# Shaping a minibinder for a PTS sugar transporter subunit IIA

How does a small protein grip a surface that mixes oily side chains, charged groups and exposed backbone? It must cover the nonpolar parts while finding partners for the polar groups it takes away from water. That is the problem posed by this site on PTS sugar transporter subunit IIA, from unclassified Candidatus Epulonipiscium.

Target sequence, possibly one domain of the protein: MGLFNKQKGLLAPVSGQCISLRDVKDKVFSRLMLGDGIAIEPTECTVVAPADGTVEVVMNETEHTVGLKVRNDVEVLIHVGVNTSNLKGKGFKCLVKVGDKVKAGMPLIEFDKKIIEESGYKSTIIFIISDNHDQAINFKNETDIVIAGKDIVLDLECI

Starting binder, 63 residues: MIKFREFFKYFSPEDVAEFKKDEKSATPFLTGAEKLREKGLSEEDIEILFRFFIDNGYNIRIR

Modelled complex:
């Protein structure tokens, strides 16, 4: 339970208020079709890497989603907003490309919360485990306020 | 649940074209829909995923 266990966790990818993924108004995410996770209502406008890893997924046109492979081949997906692909990249800037190595806390996506919300969309950040590779996943801070790159929101445990 | 890495295998251009014509009438007969049923998804969930793919899929890059 010491400091070493905190270093194994996945950090918050954005600062904000954690909410249950099941409360997101997009059935793809709220029904866990792509995996379990949490959502964060952001108070800041930068998505950061939740752990050291390799970029496995980007969205070239809309720039609002990044996927990483992290420790133990676990794959995660970070999706900015609800229905925000309809913005066609307006208000988003993806800072990474497929194959990039990243460190925990490294910026991945800058987004413009004002543009997104003025366009009629929610800026909710969806953070899911898209492939757990048989790891046990323990969610933490599901109702807490978190700081990007500092607060652990998920623990990964060996089988 | 489906793995996002395997996302594209469910959504052939042929299936997407048929889905766009009449989403509810087409879904029972799509090849990708049969694969998704094998994963335990309902017909409603399959329709939701096809719409998600139409909205997002052509700009996704996966290593």
């Amino acid at each position: 339970m010491g400091l070493f266990n905190k270093q194994k966790g996945l950090l918050a990818p954005v600062s904000g208020q954690c909410i249950s993924l099941r409360d997101v108004k997009d059935k793809v995410f709220s029904r866990l079709m792509l995996g379990d996770g949490i959502a964060i209502e952001p108070t800041e406008c930068t998505v950061v890497a939740p752990a050291d890893g390799t970029v496995e997924v980007v969205m070239n046109e809309t720039e609002h989603t990044v996927g990483l492979k992290v420790r133990n081949d676990v794959e995660v997906l970070i999706h900015v907003g609800v229905n925000t692909s309809n913005l066609k990249g307006k208000g988003f800037k993806c800072l990474v490309k497929v194959g990039d190595k990243v460190k925990a806390g490294m910026p991945l996506i800058e987004f413009d919360k004002k543009i997104i919300e003025e366009s009629g969309y929610k800026s909710t950040i969806i953070f899911i485990i898209s492939d757990n590779h048989d790891q046990a996943i323990n969610f933490k801070n599901e109702t807490d306020i978190v700081i990007a790159g500092k607060d652990i929101v998920l623990d990964l445990e060996c089988i | 649940m489906i793995k996002f890495r395997e996302f594209f295998k469910y959504f052939s251009p042929e299936d997407v074209a048929e889905f766009k014509k009449d989403e509810k009438s087409a879904t029972p007969f799509l090849t990708g829909a049969e694969k998704l049923r094998e994963k335990g998804l309902s017909e409603e969930d399959i329709e939701i995923l096809f719409r998600f793919f139409i909205d997002n899929g052509y700009n996704i890059r996966i290593r």

All structures and binding outcomes here are computed, and none has been tested by experiment. Each variant is built on the working design, the best so far, and compared with it. Replacements are always in the binder.

## 1. I2L

Does it matter if a loop isoleucine becomes its isomer, I2L? Predicted binding is weaker. I2 makes a backbone hydrogen bond with target M33, whereas L2 only grazes M33, L34 and S130. Binder E44 also loses its salt bridges to target K27 and R31, suggesting a shift beyond the loop.

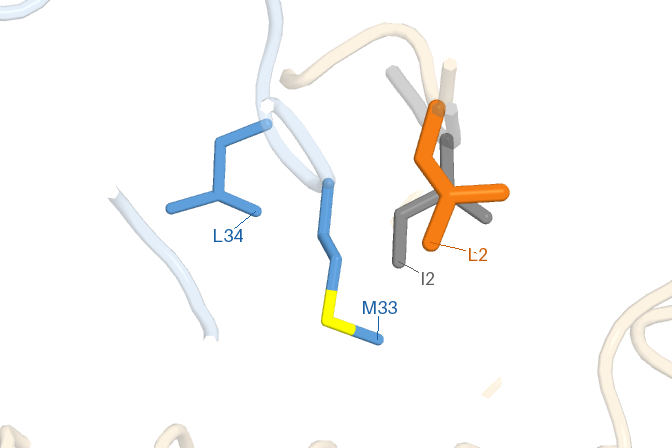
I2L near target M33 and L34, with the old side chain gray, the new one orange and target residues blue. Each close-up shows one of several predicted models, with close polar atoms joined by dashes; the description keeps to bonds found in a majority of the models.

## 2. I2L, I60V, R61E

What if I2L comes with I60V and R61E in the binder's strand? The combination is predicted to be neutral. This time L2 keeps the bond to target M33, so leucine does not forbid it. V60 still rests on target M59. Binder E61 preserves the backbone pairing with target V58 and hydrogen-bonds to N60, which arginine only lay against. The working design stays.

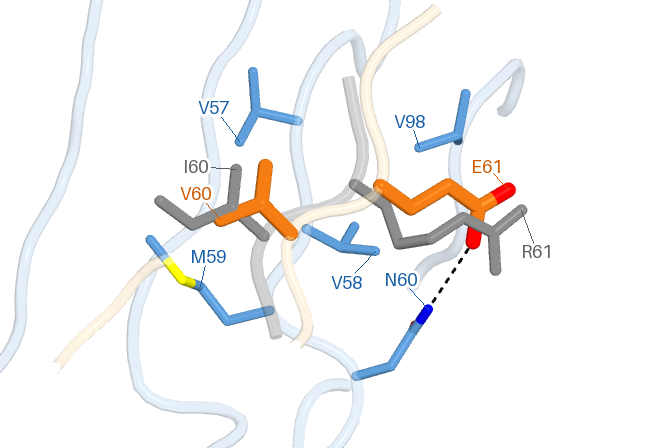
R61E and I60V beside target V57, V58, M59, N60 and V98.

## 3. I60A

What does cutting that strand residue to a methyl group, I60A, do? It gives a better predicted binder and is carried forward. Alanine still touches target M59. Binder F4 trades target L34 for M59, and binder F52 reaches target H79. The smaller side chain may let its neighbours settle differently.

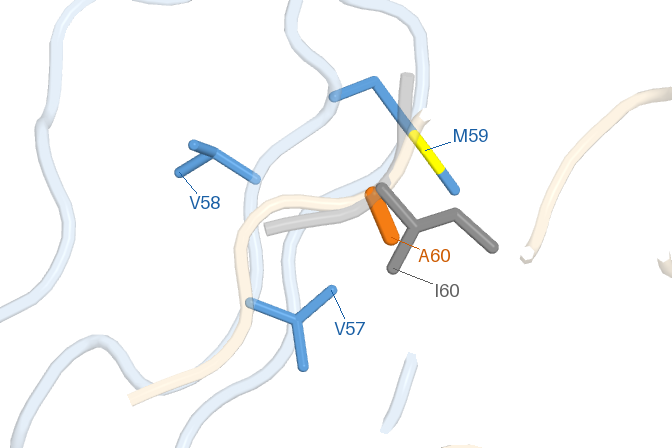
I60A beside target V57, V58 and M59.

## 4. V16I, E47D, Y58A

How do V16I and E47D in the helices fare with Y58A in a loop? Predicted binding is essentially unchanged, and the working design stays. None of the original residues holds a steady contact, and among the new ones only A58 brushes the target, at E61. That probably explains the tolerance.

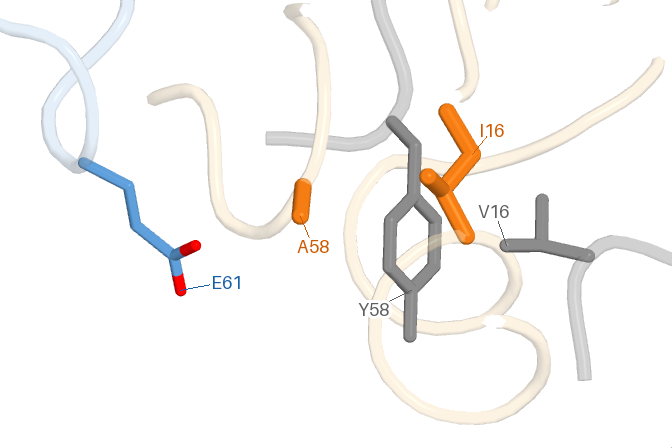
Y58A and V16I, with target E61.

## 5. M1F

What about an aromatic ring at the N-terminus, M1F? Predicted binding is much weaker. Methionine lies against target L34 and G35, while phenylalanine merely skims L32, M33 and G35. Binder A60 also leaves target M59. A rigid ring may fit poorly where a flexible chain can adapt.

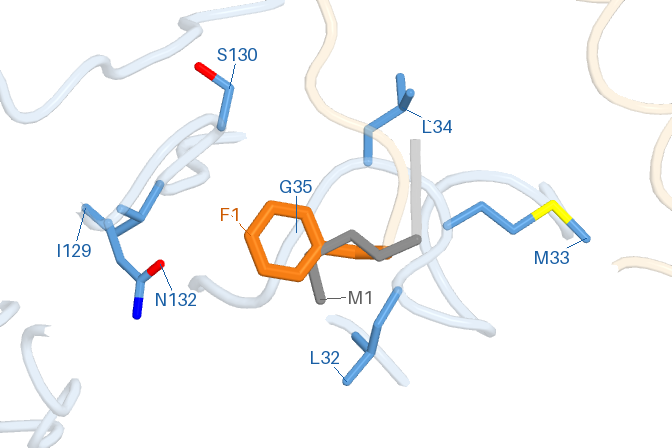
M1F near target L32 to G35, I129, S130 and N132.

## 6. F7Y, N59D, I62V

Where do F7Y, N59D and I62V lead together? To a poorer predicted binder. In the first helix, Y7 keeps phenylalanine's contact with target L34 and adds a hydrogen bond to the M33 backbone. But D59 loses asparagine's bonds to target N60, and V62 no longer reaches target V57. Loosening the strand and its preceding loop may outweigh the new bond.

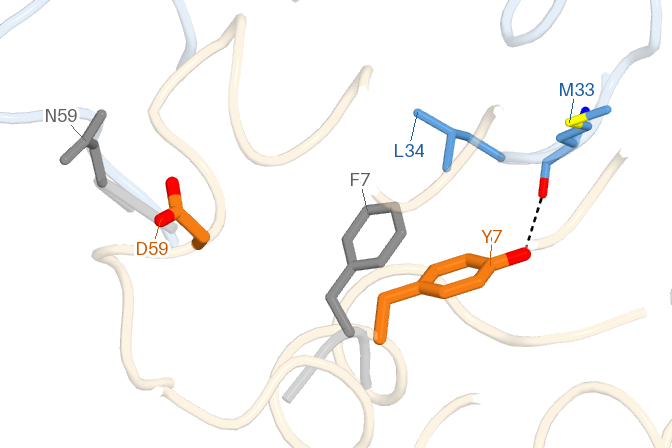
F7Y and N59D, with target M33 and L34.

## 7. F7K, I48D, I62Y

And F7K, I48D and I62Y? Together they are predicted to be strongly deleterious, with no reliable bound arrangement emerging. Previously F7 covered target L34, I48 lay on K27, V28 and M33, and I62 on V57. Burying charges against nonpolar groups is costly, and tyrosine may crowd the strand, but these effects cannot be separated.

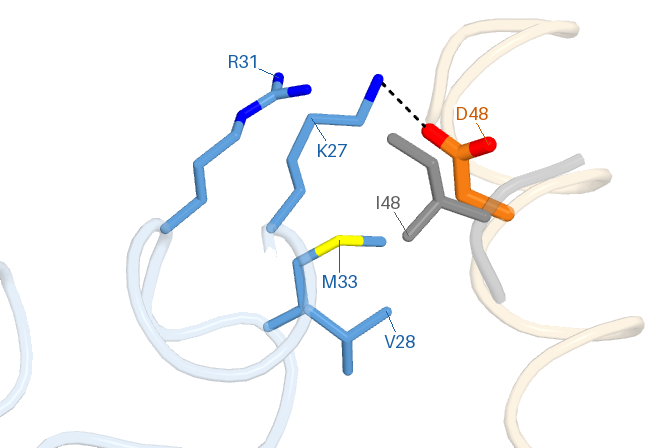
I48D beside target K27, V28, R31 and M33.

## 8. L49I, F52W, G57A

What happens with L49I and F52W in the fourth helix, plus G57A just beyond? Predicted binding is stronger, and all three join the working design. W52 sets a larger ring against the same target residues, V28, F29, L34 and H79. A57 reaches target M59, which glycine did not, while I49 touches M33 more lightly than leucine. Binder F53 also gains target L34. Fuller nonpolar coverage is a plausible cause, though no single replacement can take the credit.

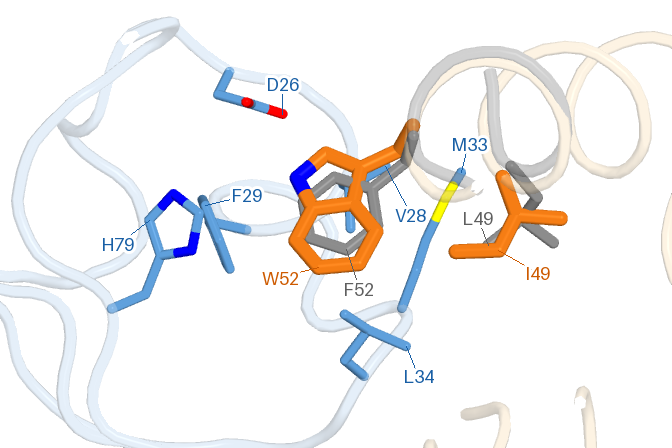
F52W and L49I beside target D26, V28, F29, M33, L34 and H79.

## 9. D45S

How does serine compare with aspartate in that helix, D45S? The replacement is predicted to be deleterious. D45 sits against target M33, which the shorter serine hardly reaches, and binder F53 comes off target L34. Losing a negative charge near target R31 may also matter, although this working design has no steady salt bridge from D45.

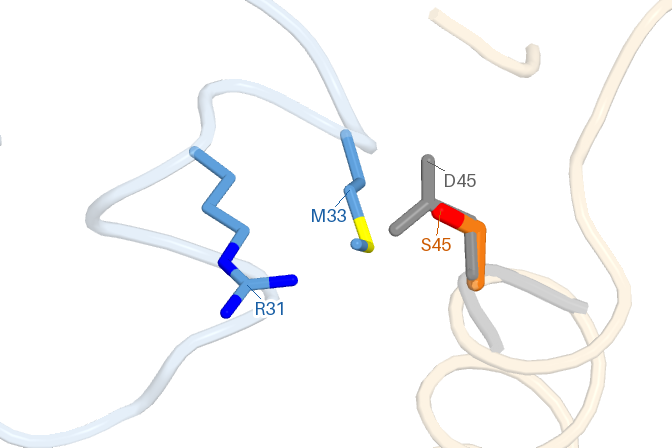
D45S beside target R31 and M33.

## 10. F7Y, N59D, R61E

What if F7Y and N59D are now paired with R61E? This is a better predicted binder, and all three are kept. Where F7 had lost steady contact, Y7 meets target L34 and bonds to the M33 backbone. D59 retains most of asparagine's interactions with target M59 through T62. Binder E61 again bonds to target N60 and touches V98. Unlike variant 6, this one retains I62 and inherits the replacements of variant 8, so context seems to matter.

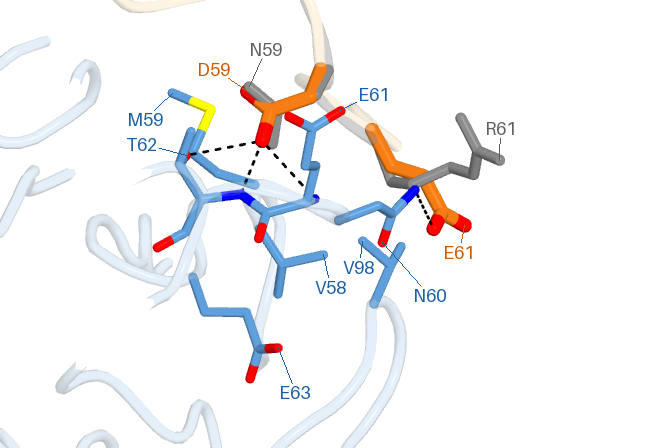
N59D and R61E beside target V58 through E63 and V98.

## 11. K3Q, F53Y, N56Q

How does the interface respond to K3Q, F53Y and N56Q? Predicted binding is far weaker. Uncharged Q3 still touches target D131 but cannot form lysine's salt bridge. Y53 loses phenylalanine's contact with target L34. The longer Q56 gives up asparagine's hydrogen bond to target S85 and its contact with H79. Each looks conservative, yet each removes an interaction.

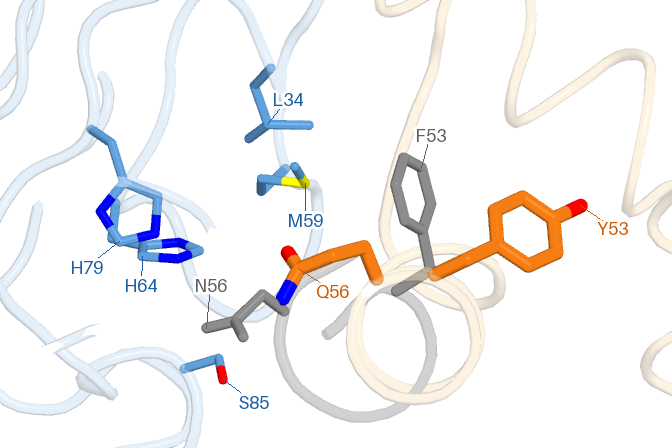
N56Q and F53Y near target L34, M59, H64, H79 and S85.

## 12. M1P, T27E, A33R

What of M1P at the terminus, with T27E and A33R in the third helix? The set is predicted to be beneficial and becomes the working design. None of these positions steadily touches the target before or after, so contacts do not explain the gain. An effect on the binder's own fold is possible.

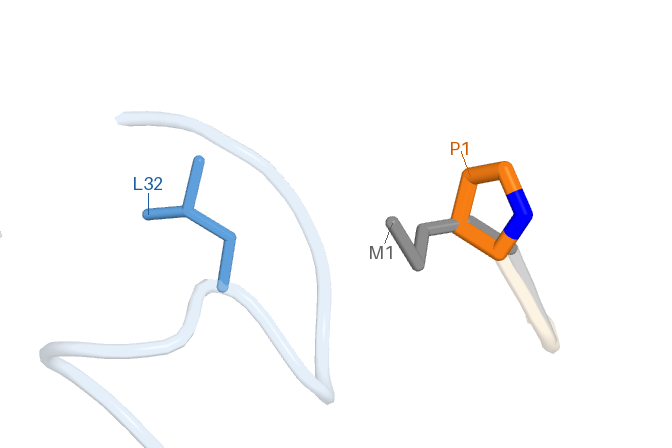
M1P near target L32.

## 13. I2L, R51K, I62V

How do the like-for-like replacements I2L, R51K and I62V fare? They make a poorer predicted binder. Position 2 still grazes target M33, position 51 remains without steady contact, and V62 keeps target V57. Elsewhere, binder N56 loses target H79 and binder R63 loses target G99. The cause is unclear, though both variants carrying I62V have lost ground.

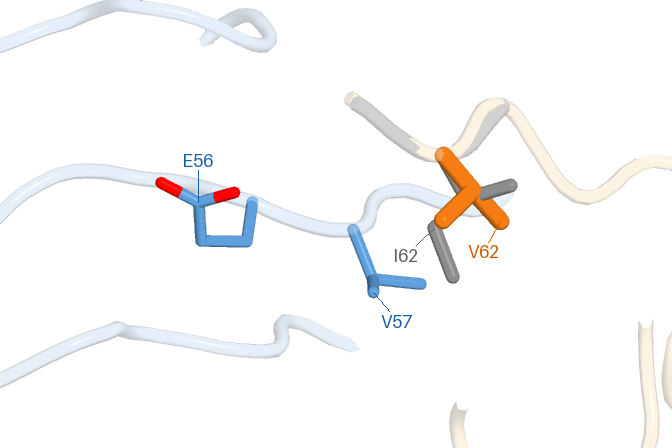
I62V beside target E56 and V57.

## 14. F11L

Does F11L, in a loop off the interface, make a difference? Yes, predicted binding is weaker. Neither residue steadily contacts the target. Binder K20 moves near the like-charged target K88, and target H79 trades binder N56 for W52. Perhaps F11 supports the fold that positions these residues.

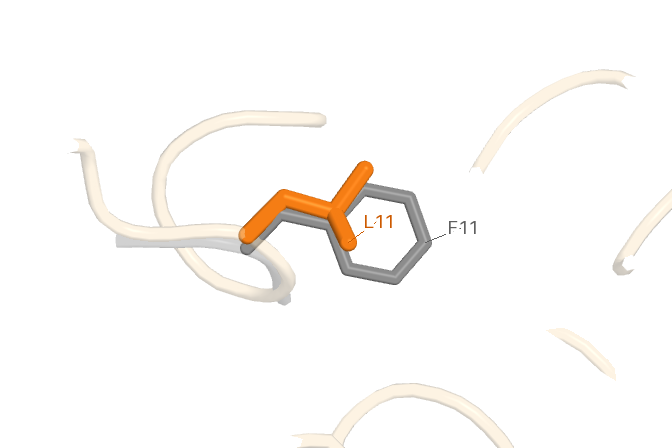
F11L, with no target residue close enough to draw.

## 15. I49G, W52F, E61Q

What follows from I49G, W52F and E61Q? Predicted binding is much weaker. I49 covers target V28 and M33, whereas glycine, which also tends to destabilize helices, scarcely touches M33. F52 keeps tryptophan's partners with a smaller ring, and Q61 drops the hydrogen bond to target N60. Binder Y7 and F53 both leave target L34, suggesting that the nonpolar cluster loosens.

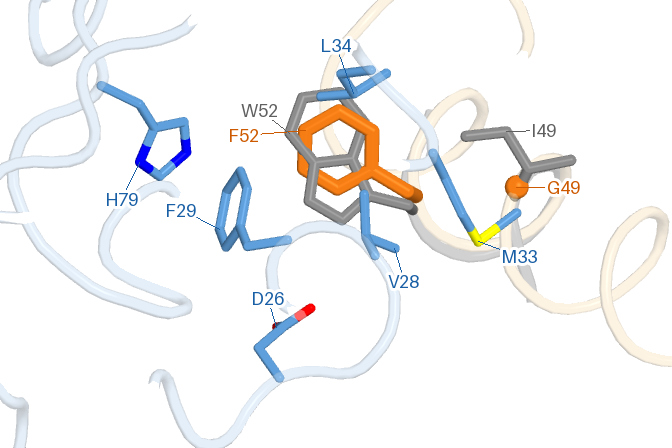
W52F and I49G beside target D26, V28, F29, M33, L34 and H79.

## 16. R5P, I48V, E61K

How about R5P, I48V and E61K? The trio is predicted to be deleterious. Proline gives up the salt bridges from R5 to target E56 and E75, a likely cost. V48 still meets target K27. K61 preserves the backbone pairing with target V58 but loses the hydrogen bond to N60.

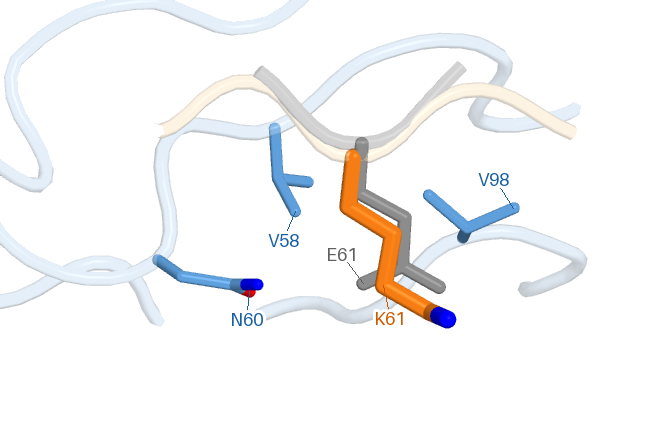
E61K beside target V58, N60 and V98.

## 17. E44D, F53R, Y58F

What do E44D, F53R and Y58F bring? A far poorer predicted binder. The shorter D44 loses glutamate's salt bridge to target R31, and charged R53 abandons target L34. F58 lacks the hydroxyl that bonded to target E61 and also leaves T62. Position 58, dispensable in variant 4, had since joined the interface, though its share of this loss is unknown.

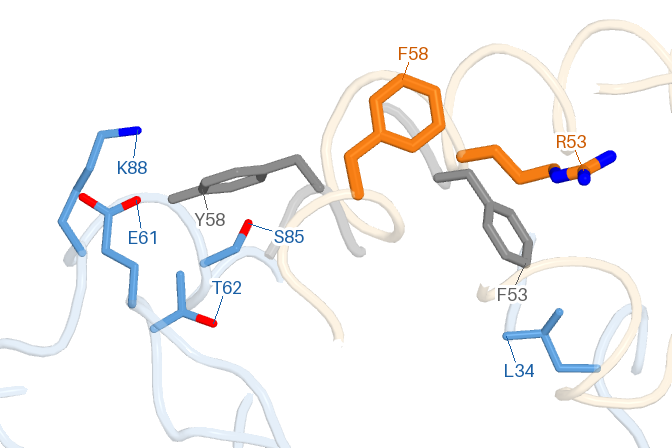
Y58F and F53R near target L34, E61, T62, S85 and K88.

## What this target wants

The best design is variant 12, a far better predicted binder than the start, with a confidently modelled interface.

Final sequence: PIKFREYFKYFSPEDVAEFKKDEKSAEPFLTGREKLREKGLSEEDIEIIFRWFIDNAYDAEIR

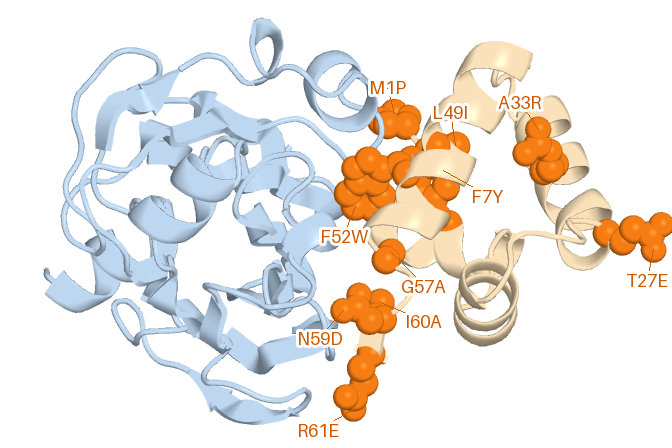
The final complex, with the target pale blue, the binder pale orange and side chains that differ from the start as orange spheres.

The predictions favor a nonpolar core of binder F4, Y7, I49, W52 and F53 over target V28, F29, M33 and L34, with I48 alongside on K27. They also favor a binder strand paired with the target's backbone, carrying small A60 against target M59, E61 bonded to N60 and I62 against V57.

Around these, the favored design matches charges: binder K3 with target D131, R5 with E56 and E75, R63 with E56, and E44 and D45 with R31. Hydrogen bonds run from binder Y7 to the target M33 backbone, N56 to S85, Y58 to E61 and D59 to T62.

The predictions disfavor charge or glycine in the nonpolar core, broken salt bridges, phenylalanine at position 1, serine at 45 and leucine at 11. Many of the other preferences come from grouped replacements, so they are best read as features of this combination.